Designing a minibinder for a ribonuclease P protein

The target is the ribonuclease P protein component from an unclassified member of the Elusimicrobiota.

Target sequence: MKEFAFPRASRLRLKKDFEAVFEAGRKTATSSLVAWHDPGGEKERKLGLMVSKKIGGAVERNRLKRLLREAFRLSKRELKEGTRLIIYPKAGCAVKNLAQARAALEDLRRKARLNNDGK

Starting binder, 63 residues: EPINTREVEMTIEFKGKTYALKATATQEDEDDYSWEIEFKGDEAEELLSSKEVAKKIFEAVFD

In silico complex, binder last:
Amino acid sequence: MKEFAFPRASRLRLKKDFEAVFEAGRKTATSSLVAWHDPGGEKERKLGLMVSKKIGGAVERNRLKRLLREAFRLSKRELKEGTRLIIYPKAGCAVKNLAQARAALEDLRRKARLNNDGK
Amino acid sequence: EPINTREVEMTIEFKGKTYALKATATQEDEDDYSWEIEFKGDEAEELLSSKEVAKKIFEAVFD
């Protein structure tokens, strides 16, 4: 399934982003999610998803990833600028639709104190 | 369509046991990634919630 090797420049940039999260960031756990995060650097918010095959079949995993990406995208106004977030859905994650994904991410933002202060 | 994809097979030691896994990283957009983790035998779900283990997986994928 590998069409191209990751270009070195891209790998170095991604490595730098994630090194910052693990070196300076924090870990927060909710009932559904574990996340590693930091308040980041640049204006762009970044998302990484780590999904175990224990979550379910390929269709179910892809749906969960899509729901969490959509929820993250819709959270731009509520989320601190520059936040870098690596999310690992727990084996018992019950997110089945967008409303549940948004609620799960809101719970994570509250526990991790990632909400925009002006809100 | 994903922009970049990379697979790595690796072993991780955790609480005195060795686990074999495959990590597949996919870059869907400039700032949008996912990793899928498949254990090749015994599994320990708590392994993926360890910061040290997660860091090793990420480093292996990008090295």

Every structure and outcome here is a computed prediction, and none has been confirmed by experiment.

Is the binder mutant E28Y/A54K predicted to be affinity-enhancing, affinity-reducing or neutral? Affinity-reducing, so the starting design remains the parent, the best design so far and the one that receives new edits. Its loop residue E28 lies against target R69, and A54, in helix 2, against target F22. A long, charged lysine may fit poorly beside that ring, but the mutant cannot be placed reliably on the target, so the cause is uncertain.

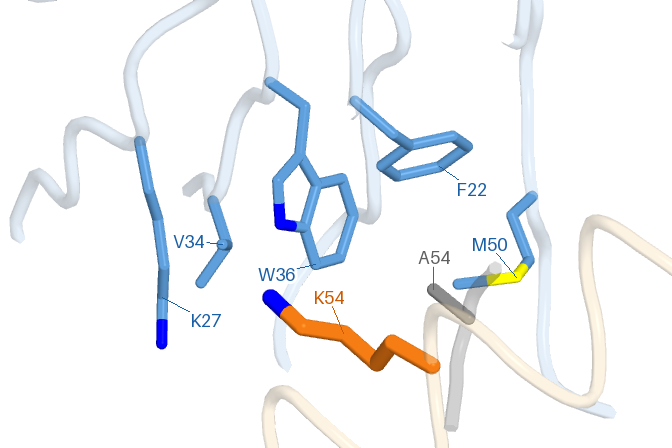
Binder edit A54K, laid onto the parent's pose, with the old side chain gray, the new one orange and target residues including F22, W36 and M50 blue. Dashes in these pictures mark polar contacts in a single prediction; the discussion ignores those that don't recur across predictions.

Should R6F/S34E be considered a downgrade from the parent? Yes, a predicted downgrade. Binder R6 rests on target F6, close to the like charge of target R11, while binder S34 touches target L49. Removing a repulsion sounds helpful, but the other edit puts a carboxylate beside a leucine. With no dependable model of this complex, neither can be singled out.

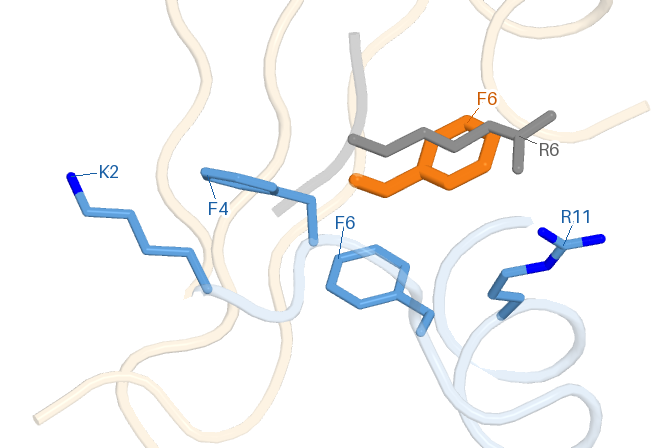
Binder edit R6F with target K2, F4, F6 and R11.

How does E7D/E36R fare against the target compared with the parent? It is predicted to fare far worse, and finds no convincing binding position. Binder E7 has no consistent contact, whereas E36, in strand 3, forms salt bridges with target R61 and K65. Reversing that charge probably turns attraction into repulsion, although the edit is not tested alone.

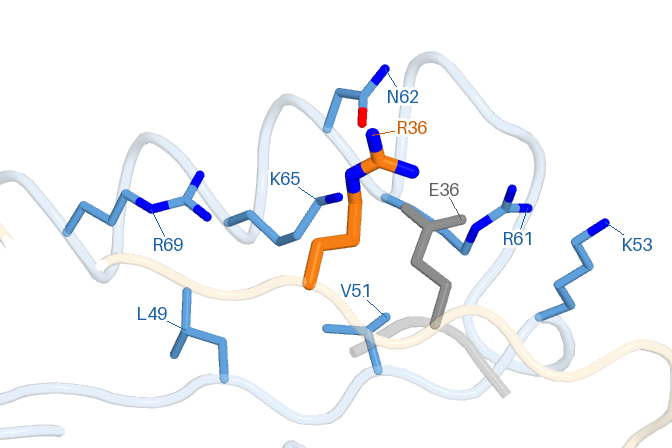
Binder edit E36R, laid onto the parent's pose, with target K53, R61, K65 and R69.

Would F58W/F62E be preferred over the parent for engaging the target? No, the parent is expected to bind better. Its F58 sits among target F18, F22, M50 and I86, and its F62 against target L14 and F18. The mutant's placement is uncertain, but a glutamate would plausibly be costly to bury on this hydrophobic surface. The tryptophan's effect cannot be separated here.

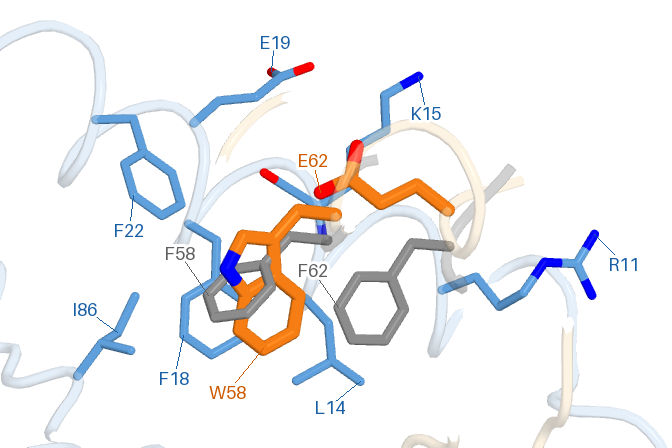
Binder edits F58W/F62E, laid onto the parent's pose, with target L14, F18, F22 and I86.

Would T5Y/K51Y disrupt binding? No, modelled binding looks undisturbed. Both original residues only graze the target. Binder Y5 now leans on target K2, while binder Y51 lies against target F22 and hydrogen-bonds to its backbone. These added contacts bring no clear advantage, and the parent stays.

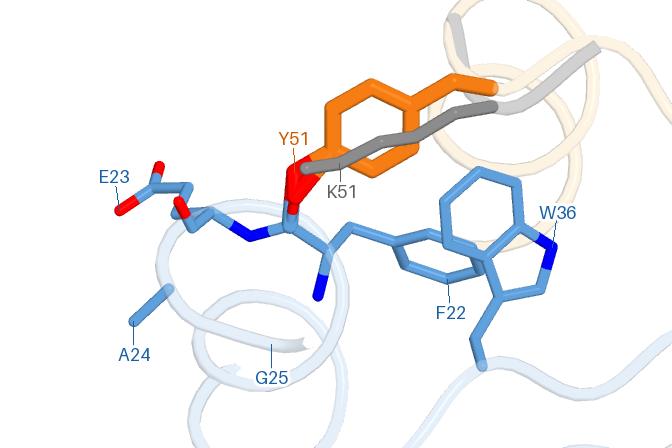
Binder edit K51Y with target F22, G25 and W36.

Is E45M/L48V likely to harm binding? Yes, it is predicted to be harmful. In the parent's helix 1, E45 has no stable partner and L48 rests against target Y88. The shorter valine may fail to reach that ring, and it also favors helices less than leucine does. No trustworthy pose emerges to check either idea.

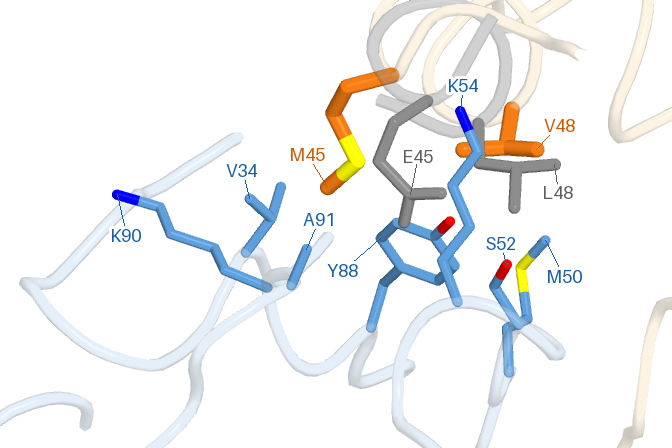
Binder edits E45M/L48V with target M50, Y88, K90 and A91.

Does E30D/W35V enhance predicted affinity, reduce it or leave it unchanged? It enhances it greatly, and this mutant becomes the parent. Binder W35 had pressed against target F18, G48, L49 and M50. Valine gives up that packing but keeps the backbone hydrogen bonds to target L49 and V51 that help pair strand 3 with the target's strand. A compact, strand-favoring side chain may let this pairing settle more easily.

Meanwhile, binder D30 gains a backbone hydrogen bond to target R13, which the glutamate only brushed, and binder D31 gains a salt bridge to the same arginine. Either edit, or both, could account for the improvement.

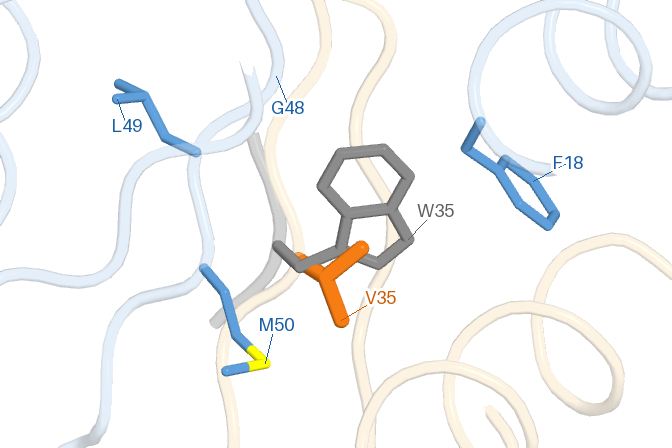
Binder edit W35V with target F18, G48, L49 and M50.

Is E43D/S50D a step down from this new parent? No, the prediction is essentially a lateral move, and the edits are not kept. Shortening binder E43 removes a hydrogen bond to target S52 and most of the contact with target K54, suggesting that these are dispensable. Binder position 50 only skims target W36 with either side chain.

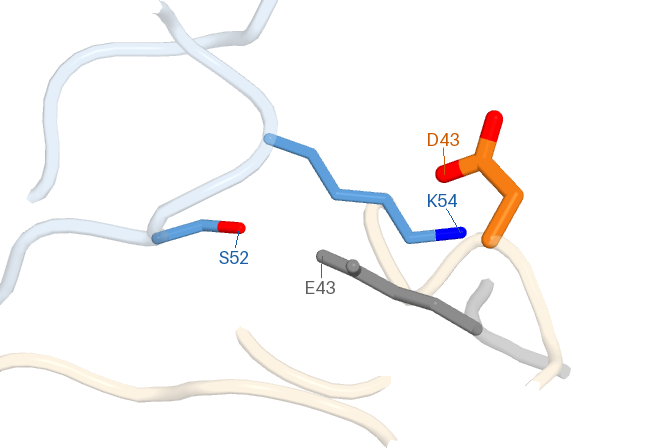
Binder edit E43D with target S52 and K54.

How does E38K/L48Y compare with the parent? It fares worse in the prediction. Binder position 38 still touches target K53, but a salt bridge gives way to neighboring positive charges. Binder Y48 keeps the contact with target Y88, reaches target M50 and hydrogen-bonds to target S52. The charge reversal may outweigh these additions, or the ring may itself be too bulky.

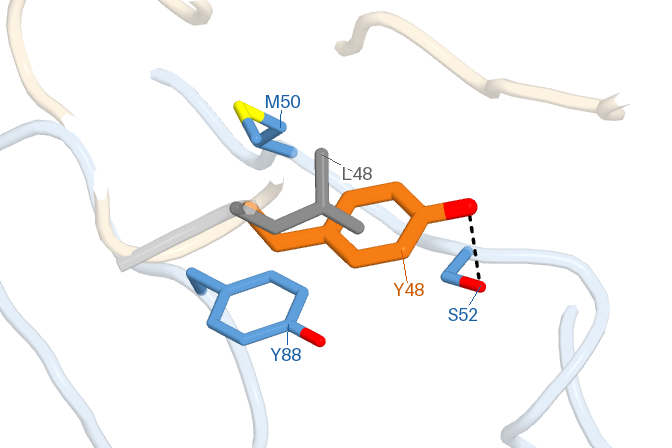
Binder edit L48Y with target M50, S52 and Y88.

Would E45D/F58W be a better choice than the parent? No, neither is predicted to bind better, so the parent stays. Where binder E45 hardly met the target, D45 nestles against target Y88, K90 and A91, hydrogen-bonding to Y88 and the A91 backbone. Binder W58 retains the phenylalanine's partners and adds target G48 and L49. However, binder D30 and D31 lose their bonds to target R13, perhaps offsetting the gains. That tryptophan is tolerated here points toward F62E as the trouble in F58W/F62E.

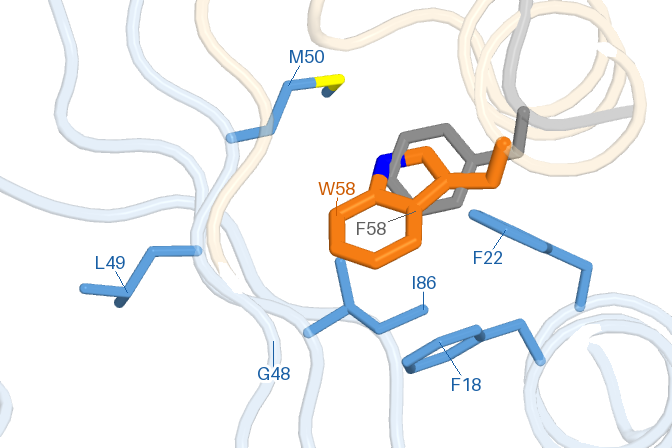
Binder edit F58W with target F18, F22, G48, L49, M50 and I86.

Would E36H/L48F disrupt binding to the target? Yes, computed binding is severely disrupted. Binder H36 hydrogen-bonds to target R61, but the glutamate's salt bridges to target R61 and K65 are gone. Binder F48 spreads from target Y88 onto M50 and S52. Both mutants that remove E36 fall far behind, suggesting that its charge matters, though a ring at binder position 48 may also cost something.

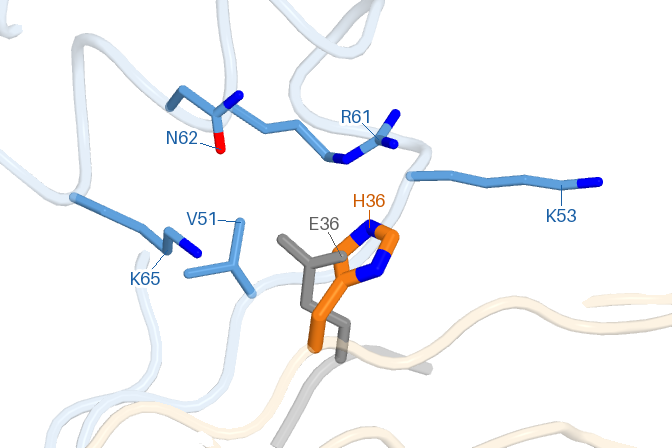
Binder edit E36H with target R61, N62 and K65.

Is D31I/D63W likely to be harmful? Yes, it is predicted to be very harmful. Binder D31 forms salt bridges with target R13 and K46, despite lying near the acidic target residues D17 and E44. Isoleucine forfeits those bridges, while touching target E44 and bonding to target L47 through the backbone. At the binder's end, W63 leans on target R11 in place of a backbone hydrogen bond. Losing negative charge near these basic residues is a plausible cause.

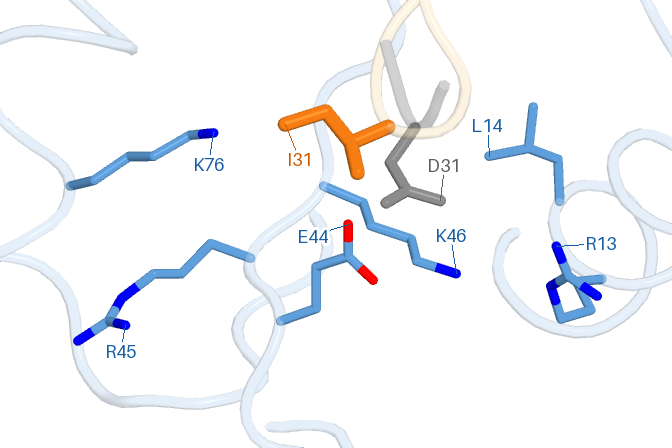
Binder edit D31I with target R13, E44, K46 and K76.

Should A25I/E45F be classed as affinity-enhancing, affinity-reducing or neutral? Affinity-reducing, by prediction. Both positions go from glancing contact to real packing, binder I25 on target F6 and binder F45 among target S52, K54, Y88, K90 and A91. Binder R6 and F62 lose interactions with target R11, but the contacts do not clearly explain the decline.

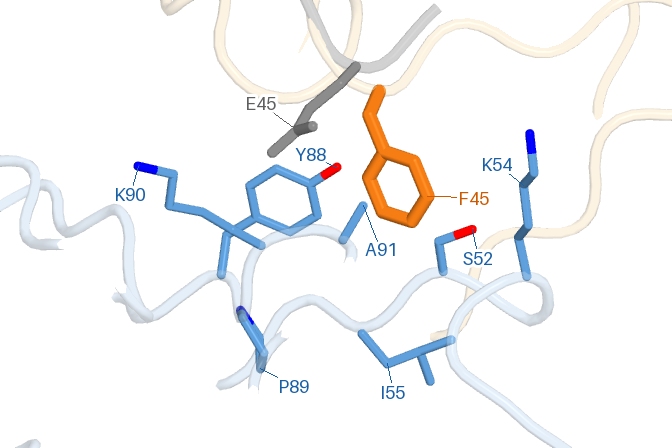
Binder edit E45F with target S52, K54, Y88, K90 and A91.

Does E45I/F58G count as a downgrade? Yes, a large predicted downgrade. Binder I45 touches target Y88, but G58 has no side chain to fill the space among target F18, F22, M50 and I86, and scarcely reaches F18. The emptied hydrophobic patch is the likelier cause, and glycine may also loosen helix 2.

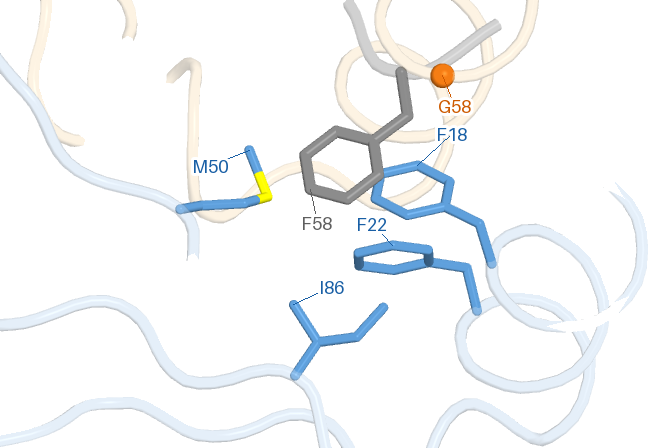
Binder edit F58G with target F18, F22, M50 and I86.

How does E38Q/S50A fare beside the parent? It is expected to fare about equally, and is not carried forward. Binder Q38 stays against target K53, replacing the salt bridge with a hydrogen bond, so a neutral polar partner seems sufficient there. Binder A50, like the serine, makes only faint contact with target W36.

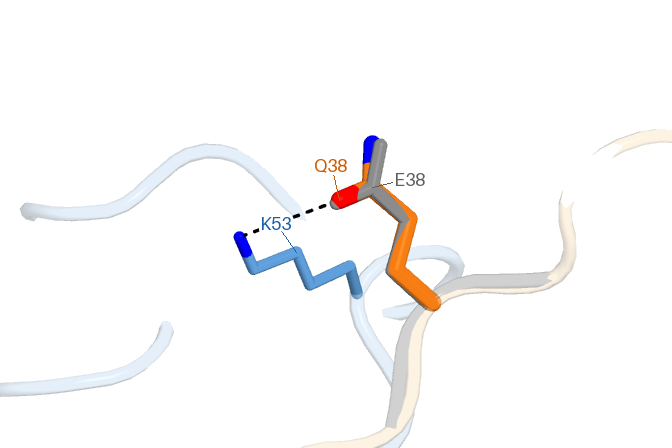
Binder edit E38Q with target K53.

Would T5I/E45D be preferred for engaging the target? Yes, it is predicted to bind better and becomes the parent. Binder I5 settles on target F4, whereas threonine only grazed target A5 and F6. Binder D45 again fits against target Y88, K90 and A91, with hydrogen bonds to Y88 and the A91 backbone. The shorter acid may suit this site, but E45D/F58W brought no net gain, so the credit cannot go to aspartate alone.

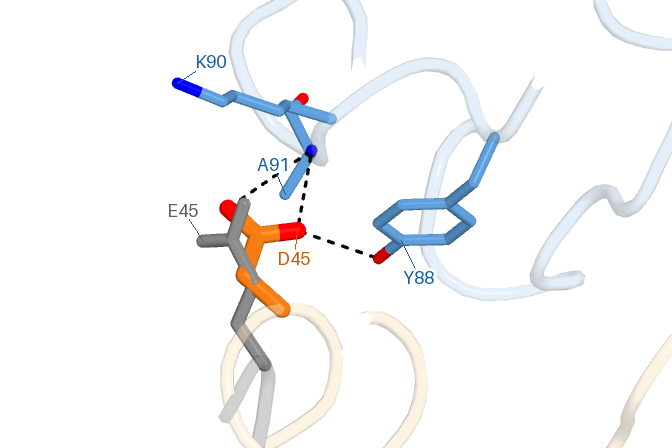
Binder edit E45D with target Y88, K90 and A91.

Would I5L/E38V disturb the new parent's binding? Yes, predicted binding weakens. Binder L5 no longer sits firmly on target F4 and merely brushes the target's N-terminal stretch. Binder V38 still touches target K53, but its side chain offers neither a salt bridge nor a hydrogen bond. Either loss could matter.

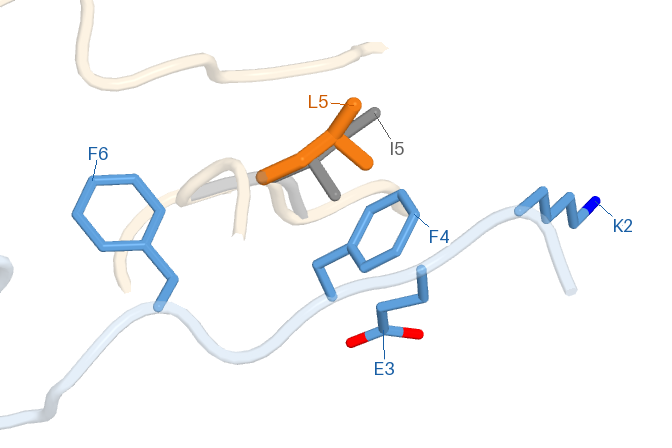
Binder edit I5L with target K2, E3, F4 and F6.

Is Y33T/E38D likely to hurt binding? No, it is predicted to be neutral, and the parent is retained. Binder T33 trades packing against target L14, L47 and G48 for contact with F18, while preserving backbone hydrogen bonds to target L47 and L49. Binder D38 keeps the salt bridge to target K53. Strand pairing thus appears more important than the tyrosine ring.

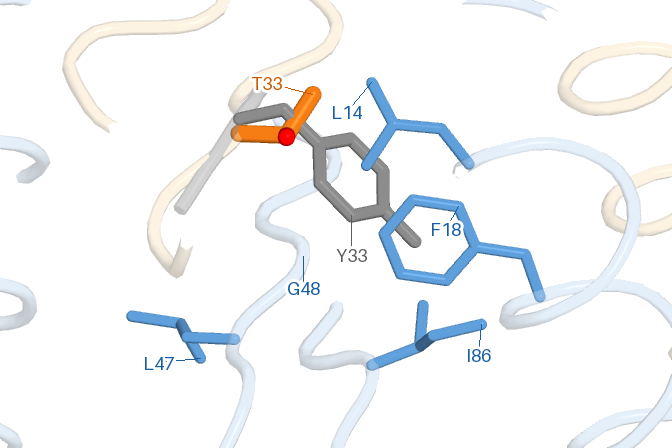
Binder edit Y33T with target L14, F18, L47 and G48.

Is F58D/V61L expected to raise affinity, lower it or make no difference? It is predicted to lower it sharply. Binder D58 keeps contact with target F22 but loses F18, M50 and I86, while binder position 61 remains on the fringe of target R11. As with glycine, removing the ring probably leaves the hydrophobic patch unfilled, this time with a charge beside it.

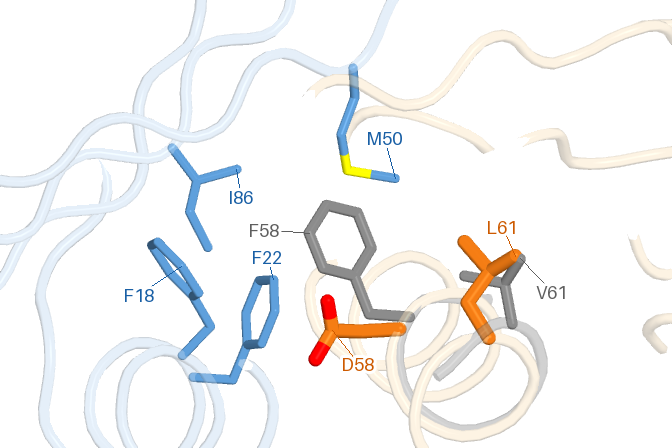
Binder edits F58D/V61L with target F18, F22, M50 and I86.

The best design overall carries T5I/E30D/W35V/E45D. It is predicted to bind far better than the starting design, and its interface is modelled with confidence.

Final sequence: EPINIREVEMTIEFKGKTYALKATATQEDDDDYSVEIEFKGDEADELLSSKEVAKKIFEAVFD

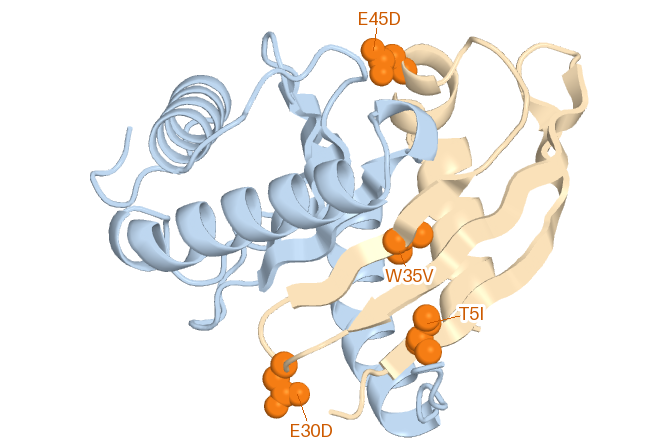
The final complex, with the target pale blue, the binder pale orange and the side chains that differ from the start as orange spheres.

Against this target, the predictions favor a binder whose strand 3 pairs, through the backbone of positions 33, 35 and 37, with target L47, L49, V51 and K53. Large rings seem unnecessary along this strand, where valine serves at 35 and threonine is tolerated at 33. Nearby basic target residues appear to call for acids, especially binder E36 facing target R61 and K65, and probably binder D31. Binder position 38 accepts glutamate, aspartate or glutamine opposite target K53.

The predictions also favor aromatic side chains at binder positions 58 and 62, covering the hydrophobic surface around target F18. At the edges, the best design sets binder I5 against target F4, and binder D45 and L48 against target Y88. Because the edits come in pairs, each preference is an inference. On that evidence, avoid removing the acid at binder position 31 or 36, putting lysine or valine at 38, replacing L48, or exchanging the rings of helix 2 for tiny or acidic residues, and do not expect added bulk to help merely because it touches more of the target.